# Minibinder mutations against a Coprobacillaceae DUF2493 protein

A negatively charged aspartate on a loop marks this site on the target, a DUF2493 domain-containing protein from Coprobacillaceae. Nearby helices offer hydrophobic side chains bordered by glutamates, and a 74-residue minibinder meets them with two helices of its own. All structures and binding effects here are computed from a prediction of the interface, and none is measured.

Target sequence: MAKVVIAGPRNFTNKEFIFSKLLELEILYHDGKDWTEIVEGGAKGVDTIAKQYAEEFSYPLKEFPADWDKYGKSAGPLRNQQMAEYSDVLIAFYNGSRGTSNIIKQAMQHGLTIHIIPIQ

Starting binder: HESEEEKKERKAFITFLISILKGMIIYLKTEIKKVKAGEYGLGEEEKKEEIKSYRARIHPKQLQIKYFKRLYKQ

Modelled complex:
């Protein structure tokens, strides 16, 4: 059973593409481990669509928002560390952004299974 | 605009994904039957928790089948 982090840029909003890739991974490539919880960082874009995926298919949702008021520039990386510590799988929609690069690095350091989906 | 050939391929792939989801559900329902029959030697509280866990895994797959059935009609 797996807790799955879904991450990607704030400006990528293609819901049909994101759902298609998530369903493909869950049905065809989950290596016999059912997804039991969706994890996202509370941002716009991919994070919002990950929340919609959990709602559509009735998964528990764990949101880790960044506390910009308390931690400033460190809020994003700190939130990403929390998600990597909590989760088993990362699915990253990736175009080279710093935020998505950070969660990928955190996932590698914590030994998560990582799927990187290239986007524009 | 989707061609008739592209539509056939999409519908065939949707049918394939639905068949996989149905197979997963059959497996999980079979596991529930085995738990209820005592095949895993669980206490009563453990049985309740295992059955609850299996049902929680079945429900999203049922919703995914409904989702794909809607796409099939488009």
């Amino acid at each position: 059973m797996a807790k799955v982090v879904i991450a990607g840029p704030r400006n990528f909003t293609n819901k049909e593409f994101i759902f298609s890739k998530l369903l493909e991974l869950e049905i065809l490539y989950h290596d016999g481990k059912d997804w039991t919880e969706i994890v996202e960082g509370g941002a716009k874009g991919v994070d919002t669509i990950a929340k919609q995926y959990a709602e559509e298919f009735s998964y528990p949702l764990k949101e880790f928002p960044a506390d910009w008021d308390k931690y400033g520039k460190s809020a994003g990386p700190l939130r990403n560390q929390q998600m990597a510590e909590y989760s088993d799988v990362l699915i990253a929609f990736y175009n080279g952004s710093r935020g998505t690069s950070n969660i990928i690095k955190q996932a590698m350091q914590h030994g998560l299974t990582i799927h990187i989906i290239p986007i524009q | 605009h989707e061609s008739e050939e592209e539509k056939k391929e999409r519908k065939a792939f949707i049918t394939f994904l639905i068949s996989i989801l149905k197979g997963m559900i059959i497996y999980l329902k079979t596991e529930i039957k085995k738990v209820k029959a005592g095949e895993y030697g669980l206490g009563e509280e453990e049985k309740k928790e295992e059955i609850k866990s299996y049902r929680a895994r079945i429900h999203p797959k049922q919703l995914q089948i409904k989702y794909f059935k809607r796409l099939y009609k488009q």

Mutations are always in the binder. Each mutant is built from and compared with the parent sequence, meaning the best design up to that point.

1. R57N replaces a helix 2 arginine that touches the target's Met1 and forms a salt bridge with its Asp34. Computed binding goes down sharply, and the mutant cannot be placed reliably on the target. Asparagine is short and neutral, so it probably supplies neither the reach nor the charge that Asp34 calls for.

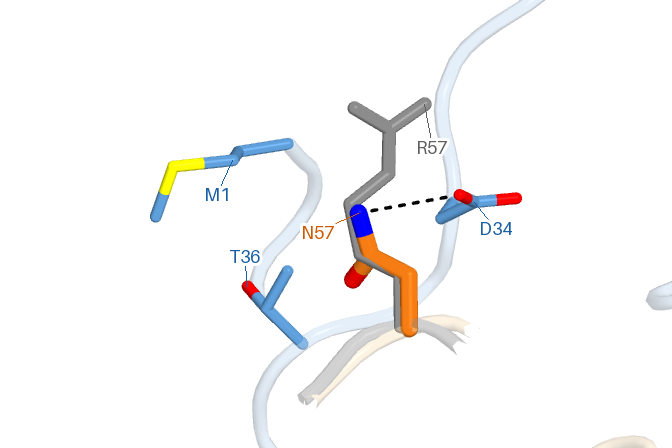
R57N near target Met1, Asp34 and Thr36, with the old side chain gray, the new one orange and target residues blue. Throughout, dashed lines are the polar contacts of just the one model drawn; the description keeps to bonds found in a majority of the models.

2. L17M changes a helix 1 leucine resting on target Leu28, and K61N removes a helix 2 lysine paired with target Asp34. Together they send computed binding far down, leaving the binder's position uncertain. Losing a positive charge at Asp34 is a plausible cause, though the two mutations are not separated.

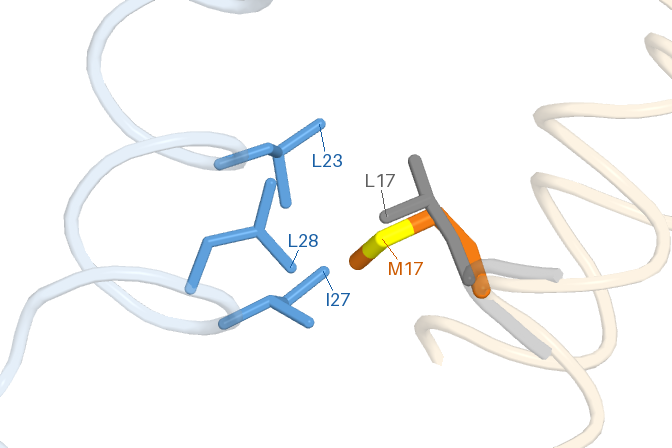
L17M near target Leu23, Ile27 and Leu28, with the mutant overlaid on the parent's pose.

3. M24K, P60K, L63T and Q64E alter residues that touch, respectively, the target's Ile27, Tyr59, Phe57/Ser58 and Leu23/Phe57. Binder Gln64 also hydrogen-bonds to target Glu26 and Tyr59. Computed binding goes down steeply, and no dependable arrangement emerges. The new Glu64 may repel target Glu26, and Thr63 offers less hydrophobic surface, but no single mutation can be blamed.

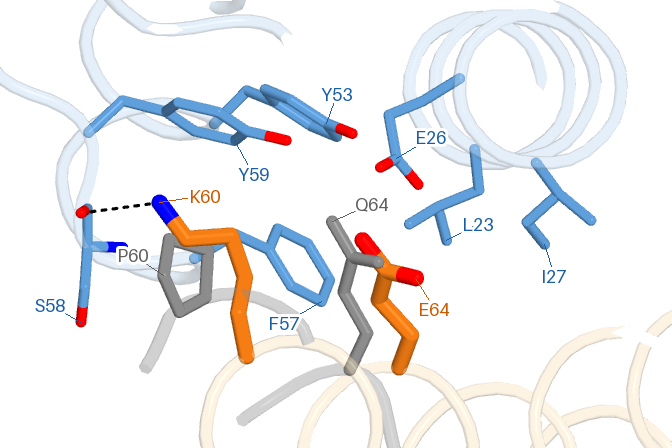
Q64E and P60K near target Leu23, Glu26, Phe57 and Tyr59.

4. L17A, I20L, F68N and R70E replace residues contacting the target's Leu28, Ile27, Leu23/Ile27 and, by a salt bridge, Glu56. Computed binding goes down. Binder Leu20 keeps its contact and Phe13 gains one with target Glu24, but Ala17 and Asn68 only graze the surface and Glu70 has no lasting partner. Thinner hydrophobic cover and the reversed charge probably both contribute.

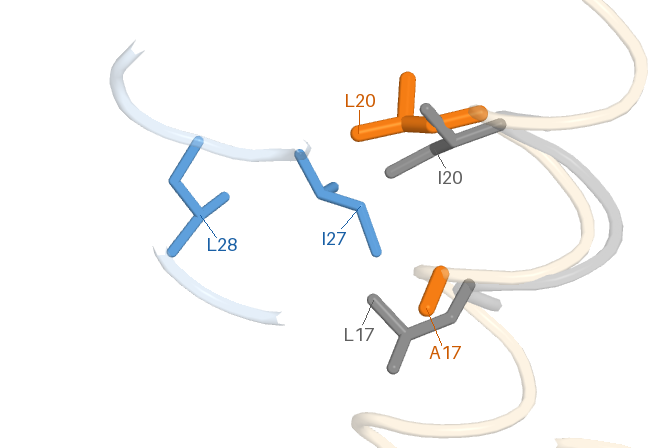
I20L and L17A beside target Ile27 and Leu28.

5. M24R swaps out a helix 1 methionine lying against target Ile27. Computed binding goes up, and this mutant becomes the parent sequence. Arg24 hydrogen-bonds to the backbone of target Ile27 and leans on His30. A long side chain with a hydrogen-bond donor at its tip seems to suit this edge, where the target's helix gives way to a loop.

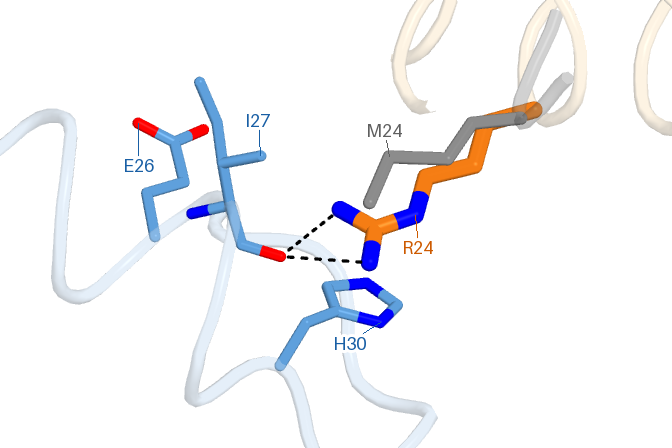
M24R beside target Glu26, Ile27 and His30.

6. F13Y adds a hydroxyl to a helix 1 ring touching target Leu28, while P60N replaces a helix 2 proline against target Tyr59. With the pair, computed binding goes up, and both are carried forward. Tyr13 hydrogen-bonds to target Glu24. Asn60 stays against Tyr59 and bonds to the backbone of target Phe57 and Ser58, which proline, lacking a donor, cannot do. Either mutation could account for the gain.

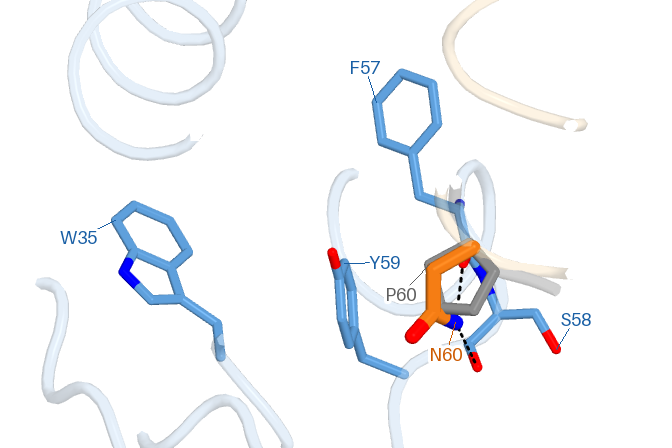
P60N among target Trp35, Phe57, Ser58 and Tyr59.

7. Y13Q removes the tyrosine that hydrogen-bonds to target Glu24. Computed binding holds level, so the parent sequence stays. Gln13 merely brushes target Leu28, suggesting that the hydrogen bond is dispensable and that Asn60 may explain more of the previous gain.

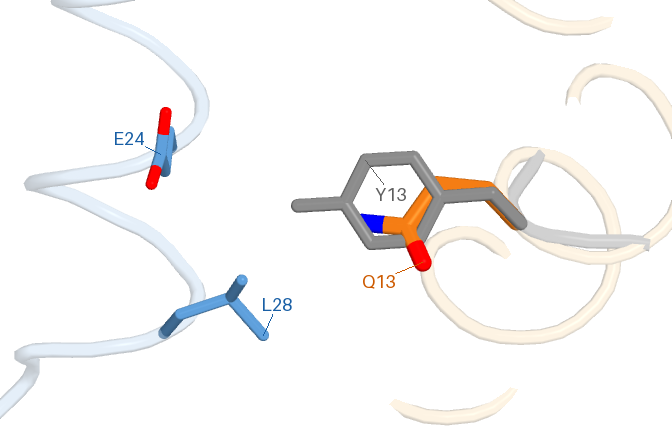
Y13Q near target Glu24 and Leu28.

8. H59K replaces a helix 2 histidine that skims target Ser58. There is no clear change in computed binding, and the mutation is not kept. Lys59 sits more closely against Ser58 but finds no salt bridge, so its charge probably adds little.

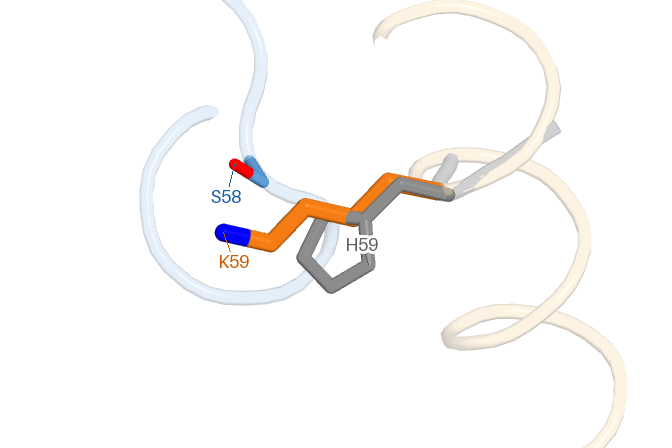
H59K beside target Ser58.

9. K61F replaces the lysine paired with target Asp34, and L63I reshapes the leucine touching target Phe57 and Ser58. Computed binding goes down by a large margin. Phe61 touches Asp34 without a salt bridge, Ile63 keeps only Phe57, and binder Arg57 loses target Met1. Both steep drops involving position 61 remove its charge, which implicates the lysine, although each includes a second mutation.

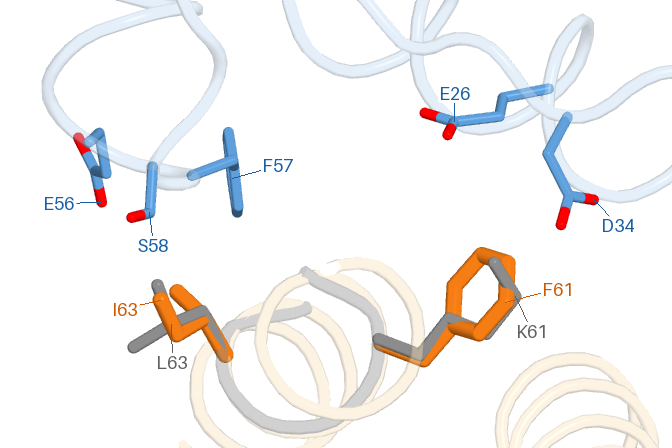
L63I and K61F near target Glu26, Asp34, Phe57 and Ser58.

10. I20T puts a smaller, more polar residue in place of a helix 1 isoleucine against target Ile27. Computed binding stays about the same, as does the parent sequence. Thr20 still meets Ile27, and binder Phe16 settles onto target Leu28, perhaps making up for the lost bulk.

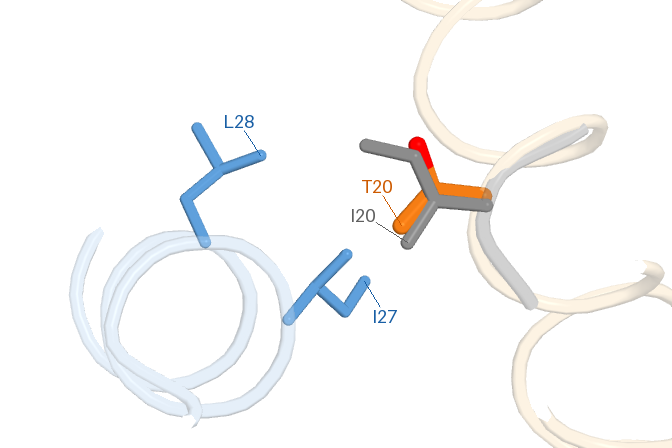
I20T beside target Ile27 and Leu28.

11. Y13F removes the hydroxyl bonded to target Glu24, and F68L shrinks a helix 2 residue covering target Leu23 and Ile27. The pair leaves computed binding essentially unchanged and is set aside. Phe13 lies against target Glu24 and Leu28, while Leu68 makes only glancing contact. Neither the hydroxyl nor the ring at 68 appears essential.

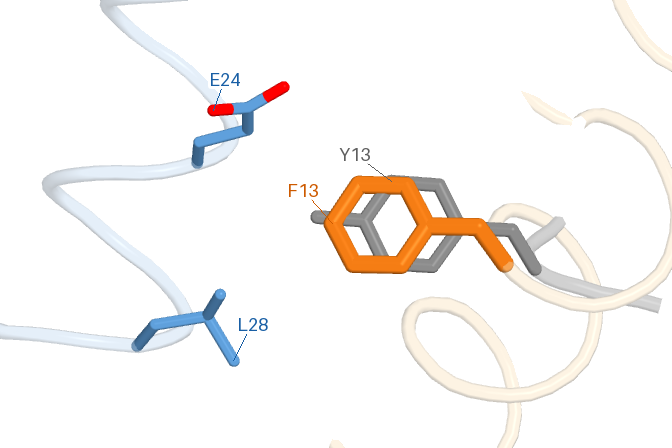
Y13F near target Glu24 and Leu28.

12. R57K exchanges the arginine at target Met1 and Asp34 for another positive residue. Computed binding goes down. Lys57 keeps the salt bridge but no longer touches Met1. Charge alone seems insufficient, and arginine's longer reach and broad, flat tip may fit this loop better.

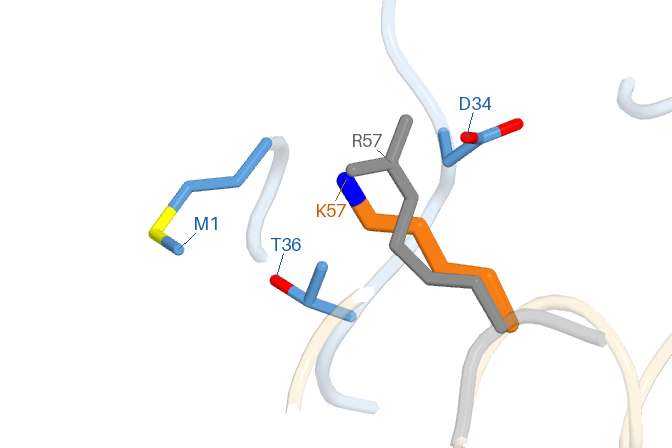
R57K near target Met1, Asp34 and Thr36.

13. L17M and L21K change leucines on target Ile27, with Leu17 also touching Leu28. Alongside them, R57M replaces the arginine at target Met1 and Asp34, and Y67M the ring against target Phe19, Leu23 and Phe57. For this mutant, computed binding goes down. Met17 shifts to target Glu24, Met57 cannot form the salt bridge, Met67 misses Phe19, and binder Asn60 loses its backbone bonds. New links, from binder Lys21 to the Leu23 backbone and Arg24 to Asp34, apparently do not compensate.

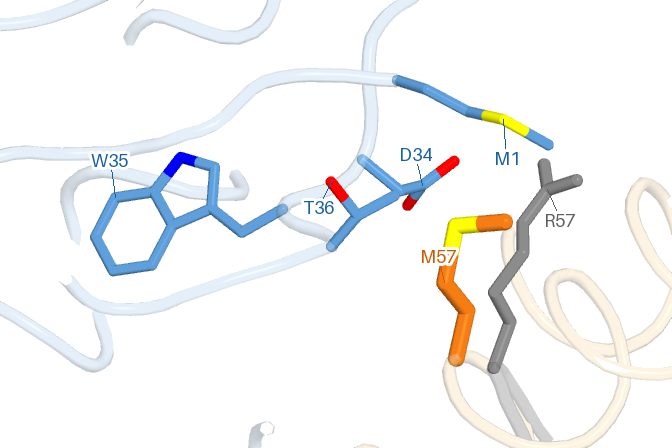
R57M near target Met1, Asp34, Trp35 and Thr36.

14. L21W enlarges a leucine on target Ile27, and Y40F alters a loop residue with no lasting target contact. They come with H59K, at the fringe of target Ser58, and F68L, over target Leu23 and Ile27. Computed binding goes up, and all four enter the parent sequence. Trp21 spans target Glu26, Ile27 and His30, while binder Arg24 now bonds to the Gly32 backbone and pairs with Asp34. Lys59 meets Ser58, Leu68 retains Leu23, and Phe40 remains uninvolved. The broad tryptophan ring is the likeliest contributor, since H59K and F68L appeared in earlier neutral mutants, but it is not tested alone.

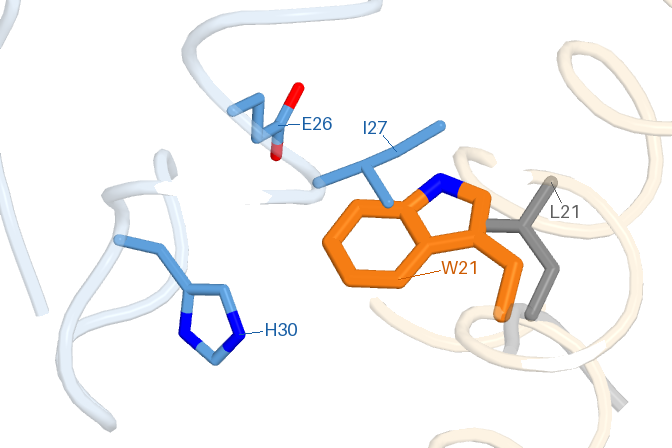
L21W beside target Glu26, Ile27 and His30.

15. F16Y adds a hydroxyl to a helix 1 ring that grazes target Leu28. Computed binding scarcely moves, and the parent sequence stands. Tyr16 is just as peripheral, with no apparent partner for its hydroxyl.

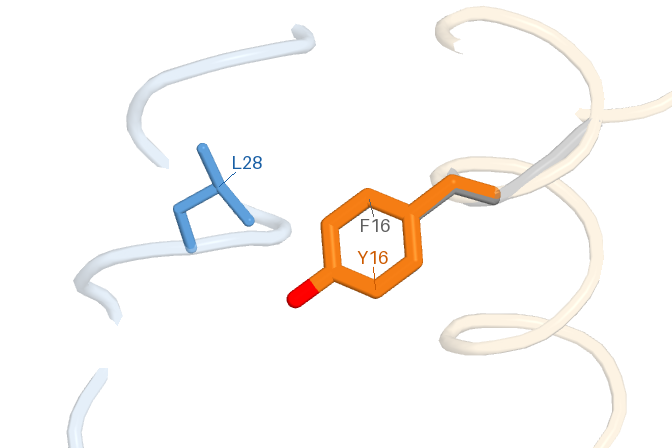
F16Y near target Leu28.

16. I20M and L63M replace branched side chains touching target Ile27 and Phe57, respectively. The result is similar computed binding, and neither is retained. Both methionines preserve those contacts, suggesting some freedom of shape. Binder Lys61 gains a salt bridge to target Glu26 as Gln64 loses its bond there.

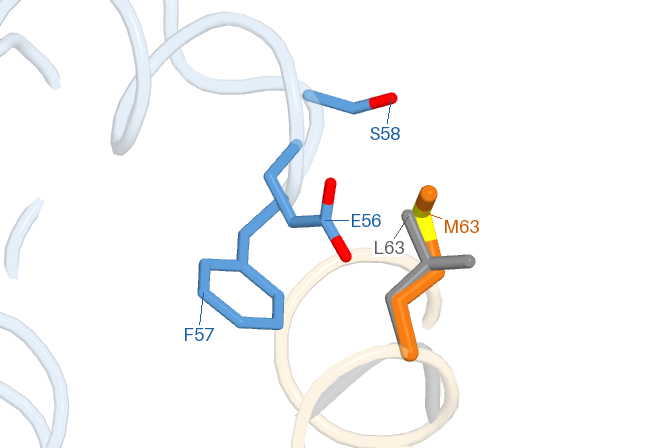
L63M near target Glu56, Phe57 and Ser58.

17. N60S shortens the asparagine that touches target Tyr59 and bonds to the Phe57 and Ser58 backbone. Computed binding is steady, so Asn60 stays. Serine makes the same contacts, its hydroxyl apparently standing in for the amide, and binder Lys61 picks up target Glu26.

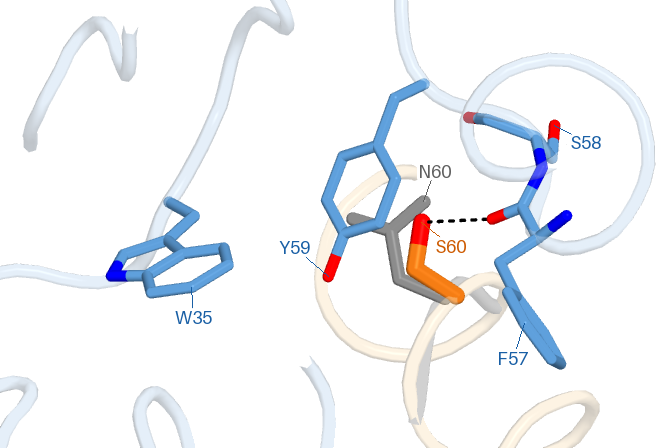
N60S among target Trp35, Phe57, Ser58 and Tyr59.

18. N60Q lengthens that same backbone-bonding asparagine beside target Tyr59. No real shift in computed binding follows, and the parent sequence is retained. Gln60 keeps Tyr59 and the Ser58 bond but loses the Phe57 bond, while binder Gln64 lets go of target Glu26. The position seems to accept neutral donors of different lengths.

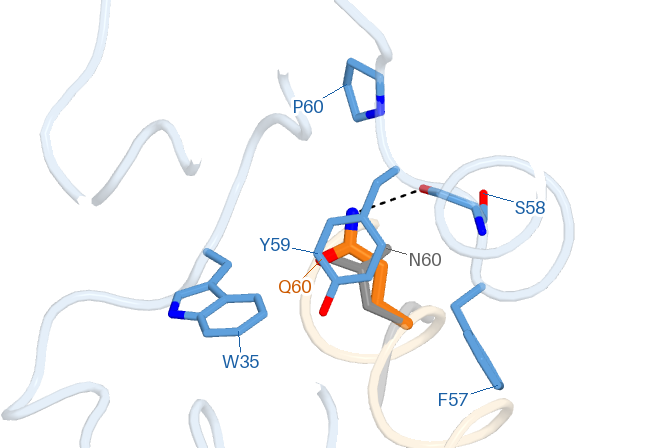
N60Q near target Trp35, Phe57, Ser58 and Tyr59.

The best design overall is mutant 14, carrying F13Y, L21W, M24R, Y40F, H59K, P60N and F68L. Its computed binding is far above that of the starting binder, and its interface is predicted with confidence.

Final binder: HESEEEKKERKAYITFLISIWKGRIIYLKTEIKKVKAGEFGLGEEEKKEEIKSYRARIKNKQLQIKYLKRLYKQ

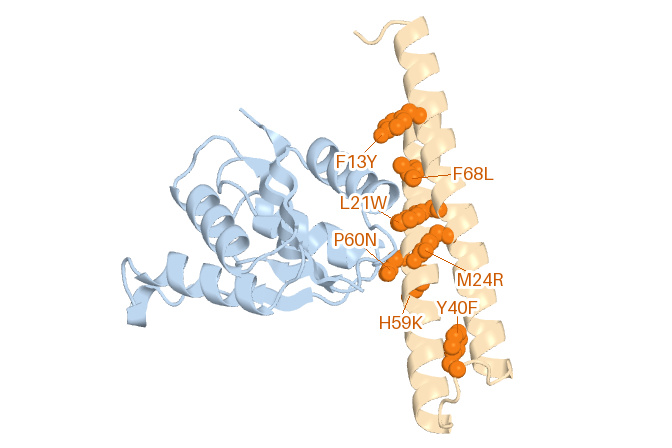
The final complex, with the target pale blue, the binder pale orange and side chains that differ from the start as orange spheres.

The predictions favor positive side chains around target Asp34: arginine at binder position 57, where even lysine falls short, lysine at 61, and arginine at 24, which also bonds to the target's backbone. They favor hydrophobic cover over target Phe19, Leu23, Ile27, Leu28 and Phe57, supplied by binder Leu17, Leu63, Tyr67, Leu68 and probably most usefully a broad ring at 21. A neutral hydrogen-bond donor suits position 60. Binder Gln64, bonded to target Glu26, Tyr53 and Tyr59, and Arg70, paired with Glu56, are worth keeping, though they change only in combination with other residues. Positions 13, 16, 20 and 59 tolerate the alternatives tried. The changes to avoid, as far as the predictions show, are removing positive charge near Asp34, placing acids opposite Glu26 or Glu56, and thinning several hydrophobic contacts at once.